Minibinder designs against an outer membrane protein from Neisseriaceae

The binder covers a helical stretch of an outer membrane protein from Neisseriaceae, where hydrophobic side chains lie among charged and polar ones. It is a minibinder of 63 residues and meets this surface with its second and third helices and the loop between them. All structures here are computed, and each outcome is likewise a prediction about binding rather than a measurement.

Target sequence, possibly one domain of the protein: MTHRLSQVLTSVLLLSGSLNAMAENMKFGYVNAARVYSESQTAQQIEQNLQKEFANQQQKINALQQENNQIREKLVSGSLKANDKQKLETKLVQNRMAVAKFLEDYNLRRNEEFAALQQNANAIVRRLAEQEHFDLIVQEAVFVRAQYDITERVIKLLDGR

Starting binder sequence: SPEDYFKKFETEEKKKMLIESFDRLEDIMANAKDPGDPAVIAAQNTVIRKIKALYDLLQEDAQ

Structure prediction before any mutation:
Amino acid sequence: MTHRLSQVLTSVLLLSGSLNAMAENMKFGYVNAARVYSESQTAQQIEQNLQKEFANQQQKINALQQENNQIREKLVSGSLKANDKQKLETKLVQNRMAVAKFLEDYNLRRNEEFAALQQNANAIVRRLAEQEHFDLIVQEAVFVRAQYDITERVIKLLDGR
Amino acid sequence: SPEDYFKKFETEEKKKMLIESFDRLEDIMANAKDPGDPAVIAAQNTVIRKIKALYDLLQEDAQ
């Protein structure tokens, strides 16, 4: 009977010590999302691919903006007949609408590509947390010690390293 | 009619605001590196808001 009580007391003390060690061994991580999206090779490839996708449209838009600069100079001169003024004003508006549509199309495609990147980065972060037993990984912090910062690791994994 | 005059005045004011927003967008685009620049995006959002304001005004007149 005395040996059983001693074994129970020993087990409780060992269990209490293990709980303290678990609290002292909590594992935290920090990921700077802005760095992932600005510094990764994948993010840079997205920007390059968008520039290629829109290269011909960008050239057309540059030409329309140059035409509008010339139109505005003519309209300021004040020497145009009413019919000629109206034609130039119509062209100016048409060109401005084309520029606005180009910006919308470009940024819609950019948002689609970066949404996919965000999903991949989040999956990498979740995989790291499971495999390396992180208890918490945060994206917002006023201060983080360098030992908790896993941003470079996430970027490397995102880029296939 | 006085009502028609005020609607025409308000329409011309919203057209002026739209024109000014395009002028600003064009200046910002001339100094930007690419269409994804946050300054270009903000200027475009202002243009979109001015287009919507003018569209809403014209839609009310059509009712």

At the start, the binder's Phe22 rests against target Arg96 and Met97, while its Asp23 pairs with Arg96 and its Glu26 with both Arg72 and Arg96. Binder Leu25, Met29, Val40 and Gln44 gather around target Leu103. Every edit is to the binder, and each design is made from and compared with the reference, the best design so far.

Changing phenylalanine 22 to tryptophan and glutamate 26 to glutamine is predicted to be very damaging. The binder has no reliable placement, so no new contacts can be read. Both edits affect the second helix where it meets target Arg96: tryptophan needs more room than the original ring, and glutamine lacks the charge for a salt bridge. Either could be responsible.

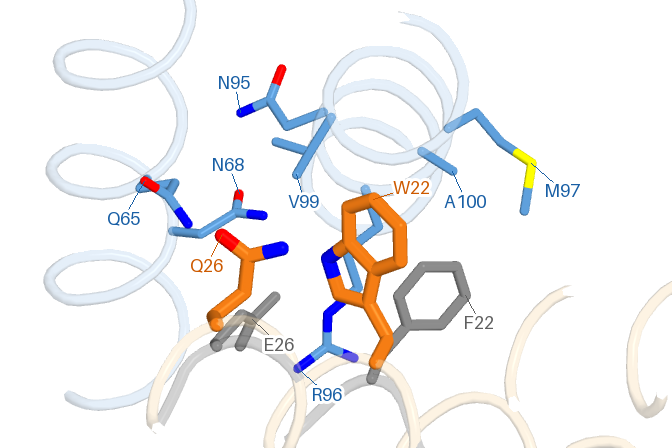
Phenylalanine 22 to tryptophan and glutamate 26 to glutamine are overlaid on the reference pose near target Arg96 and Met97, with old side chains gray, new ones orange and target residues blue. The close-ups each come from a single predicted structure, whose polar contacts are dashed; the text goes by what most predictions agree on, which may be fewer bonds.

Glutamate 26 to tyrosine, with asparagine 31 to lysine, is favored by the calculation, and this design becomes the reference. Tyr26 gives up the salt bridges to target Arg72 and Arg96 without finding a steady partner, and position 31 has none before or after. The binder shifts, however. Leu25 now packs against target Ala100, while the Gly36 backbone and Ile41 reach target Arg110. Met29 leaves target Val99, and Pro35 leaves target Phe102 and Tyr106. The gain may come from this new seating.

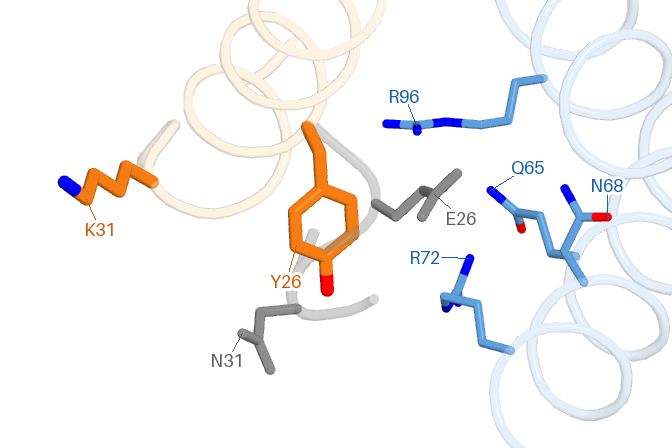
Glutamate 26 to tyrosine and asparagine 31 to lysine are shown with target Gln65, Asn68, Arg72 and Arg96.

The calculation strongly disfavors phenylalanine 22 to methionine combined with asparagine 45 to leucine. No dependable pose emerges. Methionine replaces the flat ring against target Arg96 and Met97 with a flexible chain, and leucine cannot make the hydrogen bond that Asn45, on the third helix, offers target Asn107.

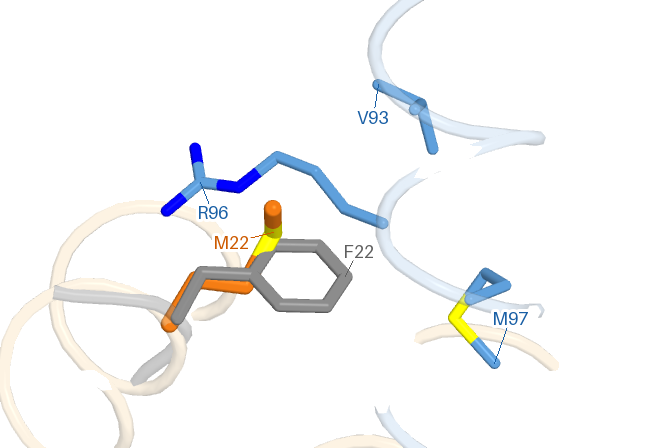
Phenylalanine 22 to methionine is overlaid on the reference pose beside target Val93, Arg96 and Met97.

Leucine 18 to phenylalanine and lysine 52 to leucine are together predicted to be very harmful. The model cannot settle on a binding position. In the reference, Leu18 only grazes target Val93, whereas Lys52 lies along target Glu104 and forms a salt bridge with it. Losing that charge pair is a plausible cause, though the larger ring at 18 may also crowd the interface.

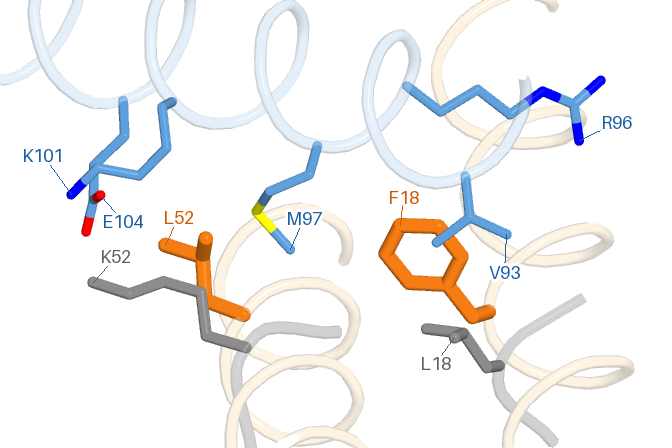
Lysine 52 to leucine and leucine 18 to phenylalanine appear with target Val93, Met97 and Glu104.

A design with isoleucine 41 to serine and glutamine 44 to methionine is heavily disfavored. Ser41 hydrogen-bonds to target Asn111 but loses the isoleucine's packing against target Asn107 and Arg110. Met44 still touches target Leu103 but lacks the glutamine's hydrogen bond to Asn107. The new polar contact apparently does not make up for the weaker hold around Asn107.

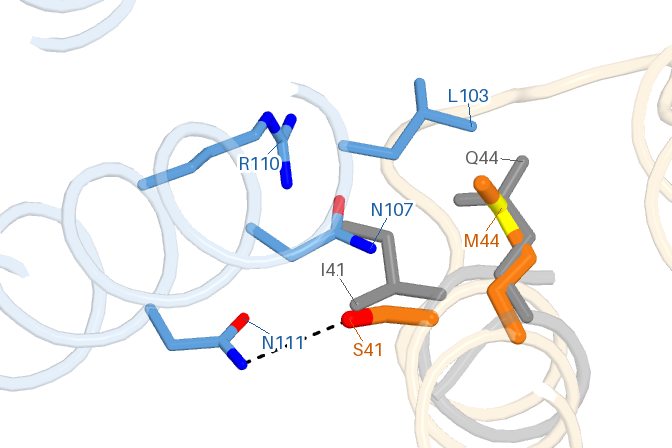
Isoleucine 41 to serine and glutamine 44 to methionine are drawn with target Leu103, Asn107, Arg110 and Asn111.

Severe damage is predicted for phenylalanine 22 to glutamate with isoleucine 41 to methionine. The binder's position becomes uncertain. Glutamate might seem a good partner for target Arg96, but it also brings a charge to the hydrophobic Met97. Methionine keeps position 41 apolar while giving up the branched shape that fits against target Asn107 and Arg110.

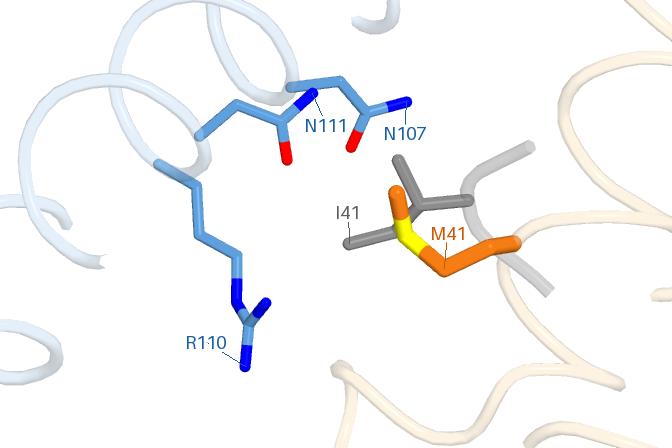
Isoleucine 41 to methionine is shown beside target Asn107, Arg110 and Asn111.

Glutamine 44 to arginine, paired with tyrosine 55 to arginine, is strongly disfavored by the calculation. No trustworthy complex results. Gln44 sits between target Leu103 and Asn107, and Tyr55 covers target Val93 and Met97. Both edits put a long, positive side chain next to hydrophobic surface, where shedding its water is probably costly.

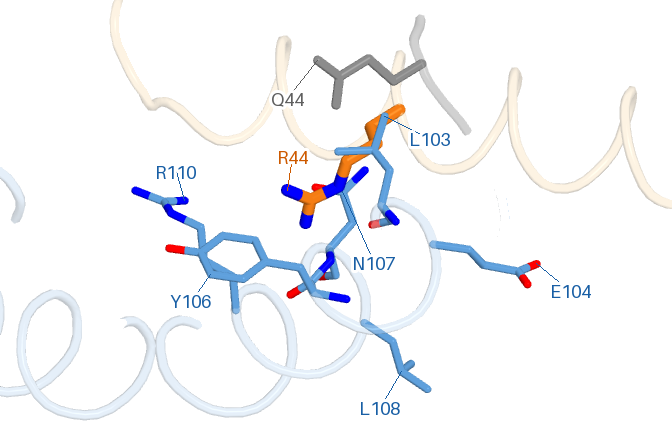
Glutamine 44 to arginine is overlaid on the reference pose near target Leu103, Asn107 and Arg110.

Changing asparagine 45 to leucine and isoleucine 48 to methionine is predicted to do great harm. The model finds no convincing arrangement. Leu45 again removes a hydrogen bond to target Asn107, and Met48 replaces a compact side chain packed against target Leu103 and Glu104. Both designs with Leu45 fare badly, which casts suspicion on it, although each carries a second edit.

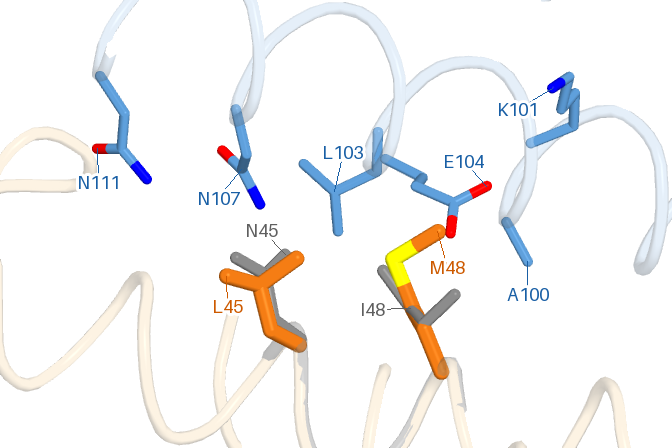
Isoleucine 48 to methionine and asparagine 45 to leucine are overlaid on the reference pose with target Leu103, Glu104 and Asn107.

Phenylalanine 22 to leucine together with isoleucine 41 to valine is predicted to be highly damaging. Conservative as the edits are, the pose is left unresolved. Each trims a hydrophobic side chain, one against target Arg96 and Met97, the other against target Asn107 and Arg110. Loosening both ends of the site at once may be too much.

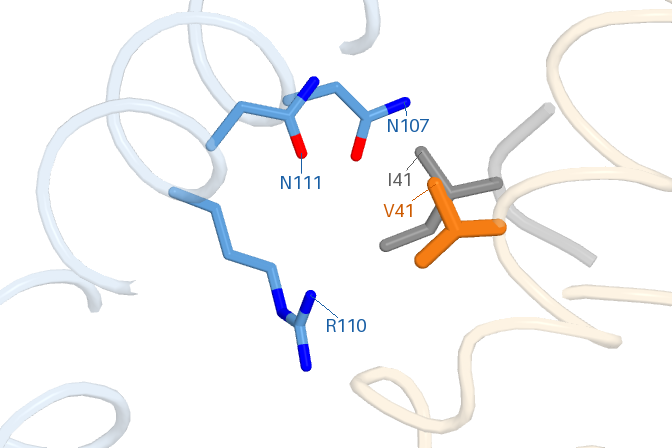
Isoleucine 41 to valine is drawn next to target Asn107, Arg110 and Asn111.

Glutamate 3 to arginine and alanine 53 to valine are predicted to be helpful as a pair, and both pass into the reference. Position 3, on the first helix, and position 53, on the third, have no lasting contact with the target before or after. The contacts do not explain this gain.

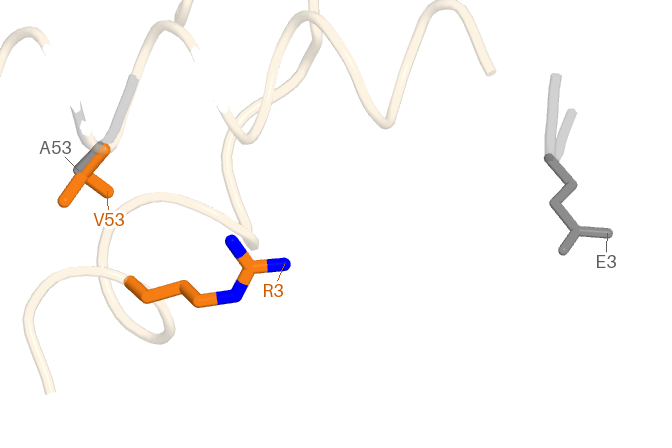
Glutamate 3 to arginine and alanine 53 to valine are shown with the earlier binder overlaid on the new pose and no target residue close enough to draw.

The calculation sharply disfavors asparagine 45 to glutamate with lysine 52 to proline. It gives no clear binding mode. Glu45 cannot donate a side-chain hydrogen bond to target Asn107 as an amide can. Pro52 removes the salt bridge to target Glu104 and, lacking a backbone NH, probably distorts the third helix.

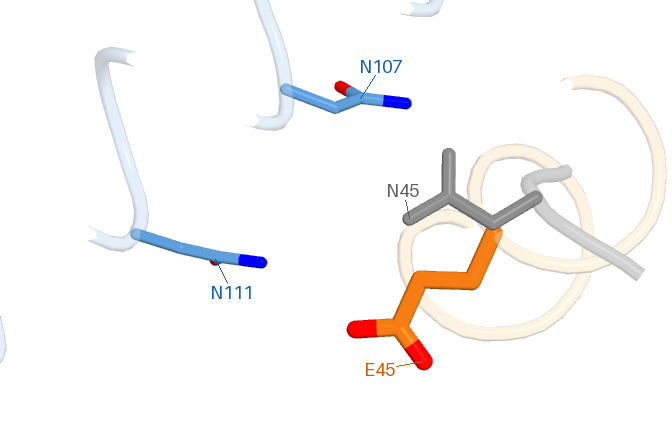
Asparagine 45 to glutamate is overlaid on the reference pose beside target Asn107 and Asn111.

For aspartate 23 to proline with glutamine 44 to serine, the predicted harm is large. The binder lacks a well-defined placement. Proline removes a salt bridge to target Arg96 and may kink the second helix. Serine is polar, but probably too short to both pack on target Leu103 and reach Asn107 as glutamine does.

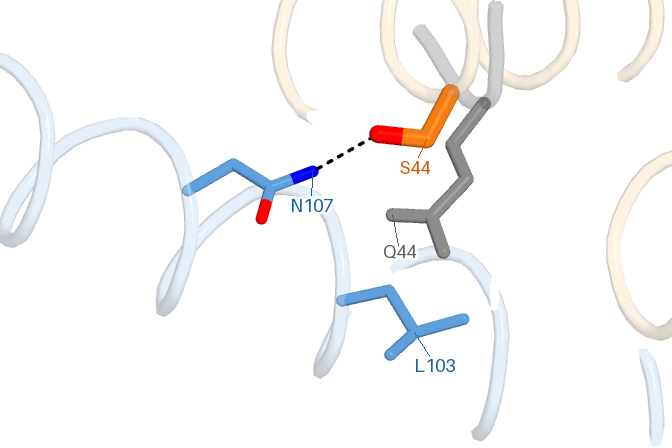
Glutamine 44 to serine is shown with target Leu103 and Asn107.

Threonine 11 to valine, with tyrosine 26 to glutamate, is strongly disfavored. Position 11 stays clear of the target. Tyr26, which in the current reference leans on target Arg96, gives way to the original salt bridges with Arg72 and Arg96, and the binder shifts. Met29 and Pro35 return to target Val99 and Phe102, and binder Asp34 comes near the like charge of target Glu47. Meanwhile, Leu25, Gly36 and Asn45 lose their contacts with target Ala100, Arg110 and Asn107, respectively. The restored salt bridges seem to be outweighed by poorer seating.

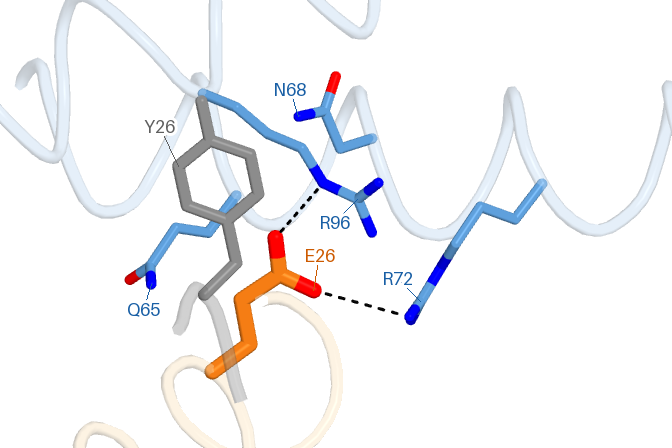
Tyrosine 26 to glutamate is shown near target Arg72 and Arg96, with the earlier binder overlaid on the new pose.

Phenylalanine 22 to tyrosine and glutamine 44 to methionine are jointly predicted to be very damaging. No pose can be assigned with confidence. Tyrosine adds a hydroxyl to the ring lying against target Arg96 and Met97, where it may lack room or a partner. Met44 once more forfeits the hydrogen bond to target Asn107.

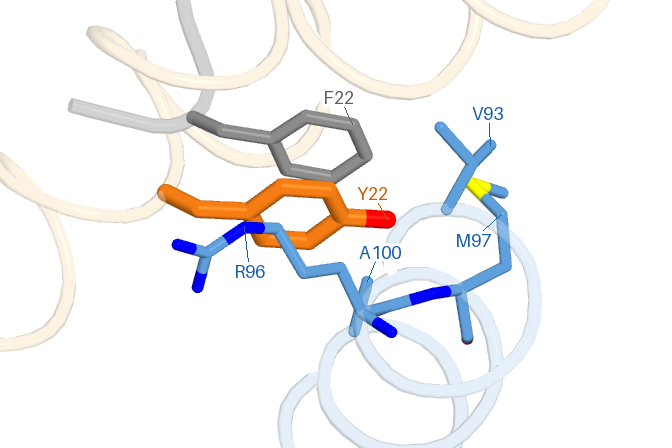
Phenylalanine 22 to tyrosine is drawn among target Val93, Arg96, Met97 and Ala100.

Serine 21 to alanine, with tyrosine 26 to aspartate, is predicted to be advantageous, making this design the reference. Asp26 replaces packing on target Arg96 with a salt bridge and, unlike the longer glutamate, does not engage target Arg72. The Phe22 backbone gains a hydrogen bond to Arg96, and Lys52 packs against target Glu104. The short acid may supply charge without drawing the binder out of position. Ala21, like the serine, makes no steady target contact, but it could contribute by stabilizing the helix.

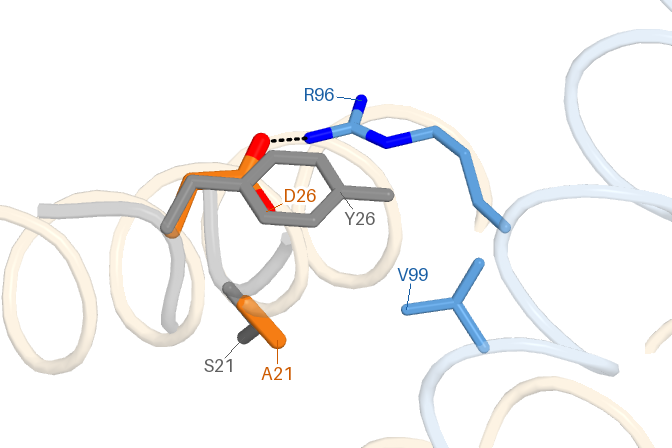
Tyrosine 26 to aspartate and serine 21 to alanine appear with target Arg96 and Val99.

The combination of aspartate 23 to glutamate and leucine 25 to glutamate is heavily disfavored by the calculation. The binder has no credible pose. Glu23 keeps the charge that pairs with target Arg96, but on a longer side chain. Glu25 puts an acid where leucine packs against target Ala100 and Leu103, which is chemically the likelier problem.

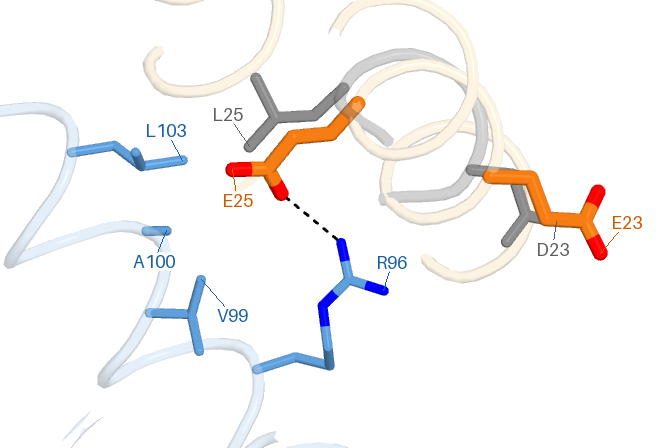
Leucine 25 to glutamate and aspartate 23 to glutamate are shown with target Arg96, Ala100 and Leu103.

Isoleucine 19 to threonine with phenylalanine 22 to leucine is predicted to be harmless, with no clear gain, so the reference stays. Ile19 brushes target Val93 and Arg96, and Thr19 brushes only Arg96. Leu22 loses target Met97 but keeps both the packing and the backbone hydrogen bond to Arg96. The ring is thus dispensable here. The earlier loss with Leu22 may reflect the accompanying Val41, or a reference that did not yet have Asp26.

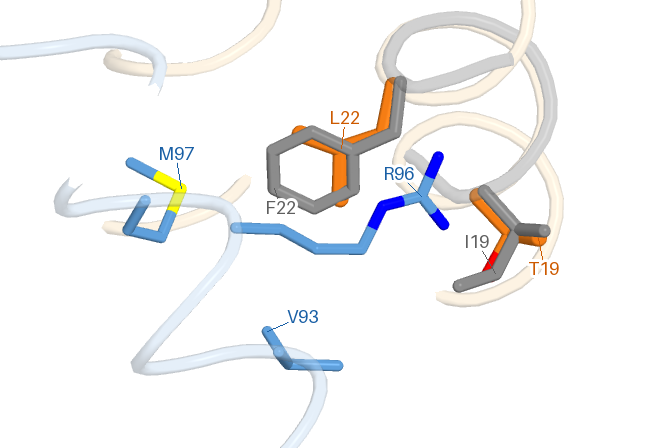
Phenylalanine 22 to leucine and isoleucine 19 to threonine are drawn with target Val93, Arg96 and Met97.

Aspartate 26 to glutamate and tyrosine 55 to alanine are predicted to be tolerated, leaving the outcome about level and the reference unchanged. Glu26 bridges target Arg72 as well as Arg96, while the Phe22 backbone loses its hydrogen bond to Arg96. Ala55 keeps contact with target Met97 but no longer reaches Val93. Gains and losses may cancel. Glutamate at 26 is therefore not always harmful, and its effect seems to depend on the rest of the binder.

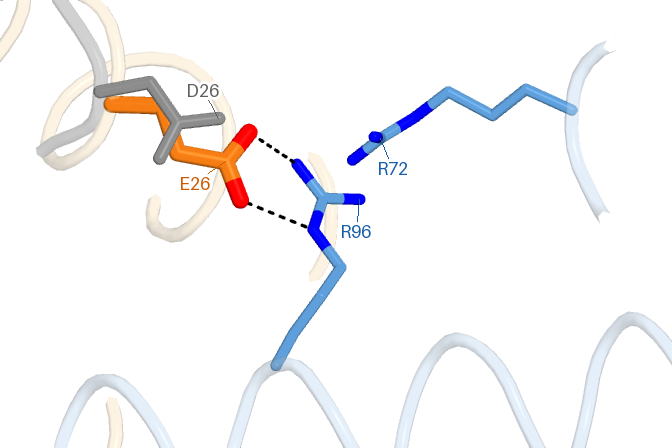
Aspartate 26 to glutamate is shown with target Arg72 and Arg96.

The best design overall is predicted to bind far better than the start, with a confidently modelled interface. It carries glutamate 3 to arginine, serine 21 to alanine, glutamate 26 to aspartate, asparagine 31 to lysine and alanine 53 to valine. Of these positions, only 26 steadily contacts the target.

Final binder sequence: SPRDYFKKFETEEKKKMLIEAFDRLDDIMAKAKDPGDPAVIAAQNTVIRKIKVLYDLLQEDAQ

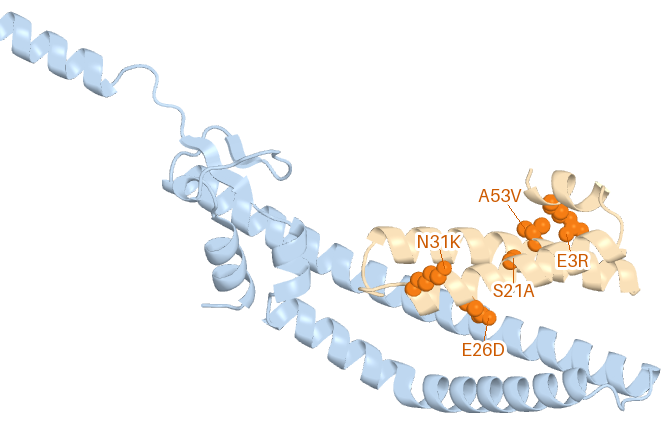
The whole final complex is shown with the target pale blue, the binder pale orange and the side chains that differ from the start as orange spheres.

The predictions favor a binder that covers the hydrophobic middle of this site and holds the polar residues around it. On the binder, Leu25, Met29 and Ile48 supply apolar packing around target Leu103, while Phe22, Ile51 and Tyr55 cover target Met97. Position 22 suits phenylalanine, with leucine tolerated in one setting, and position 55 can be smaller. Short acids at 23 and 26 pair with target Arg96, and a lysine at 52 pairs with target Glu104. At the other end, the predictions favor amides at 44 and 45 for target Asn107, a branched isoleucine at 41 against Asn107 and Arg110, and the Gly36 backbone within reach of Arg110.

Because edits come in pairs, the cautions are inferences. The predictions argue against charges at the packing positions 22, 25 and 55, larger rings or methionine at 22, proline in the contacting helices, and replacing Ile41, Gln44, Asn45 or Lys52. They show no clear benefit from reaching for target Arg72, and favor keeping the binder seated along the helix from Arg96 to Arg110.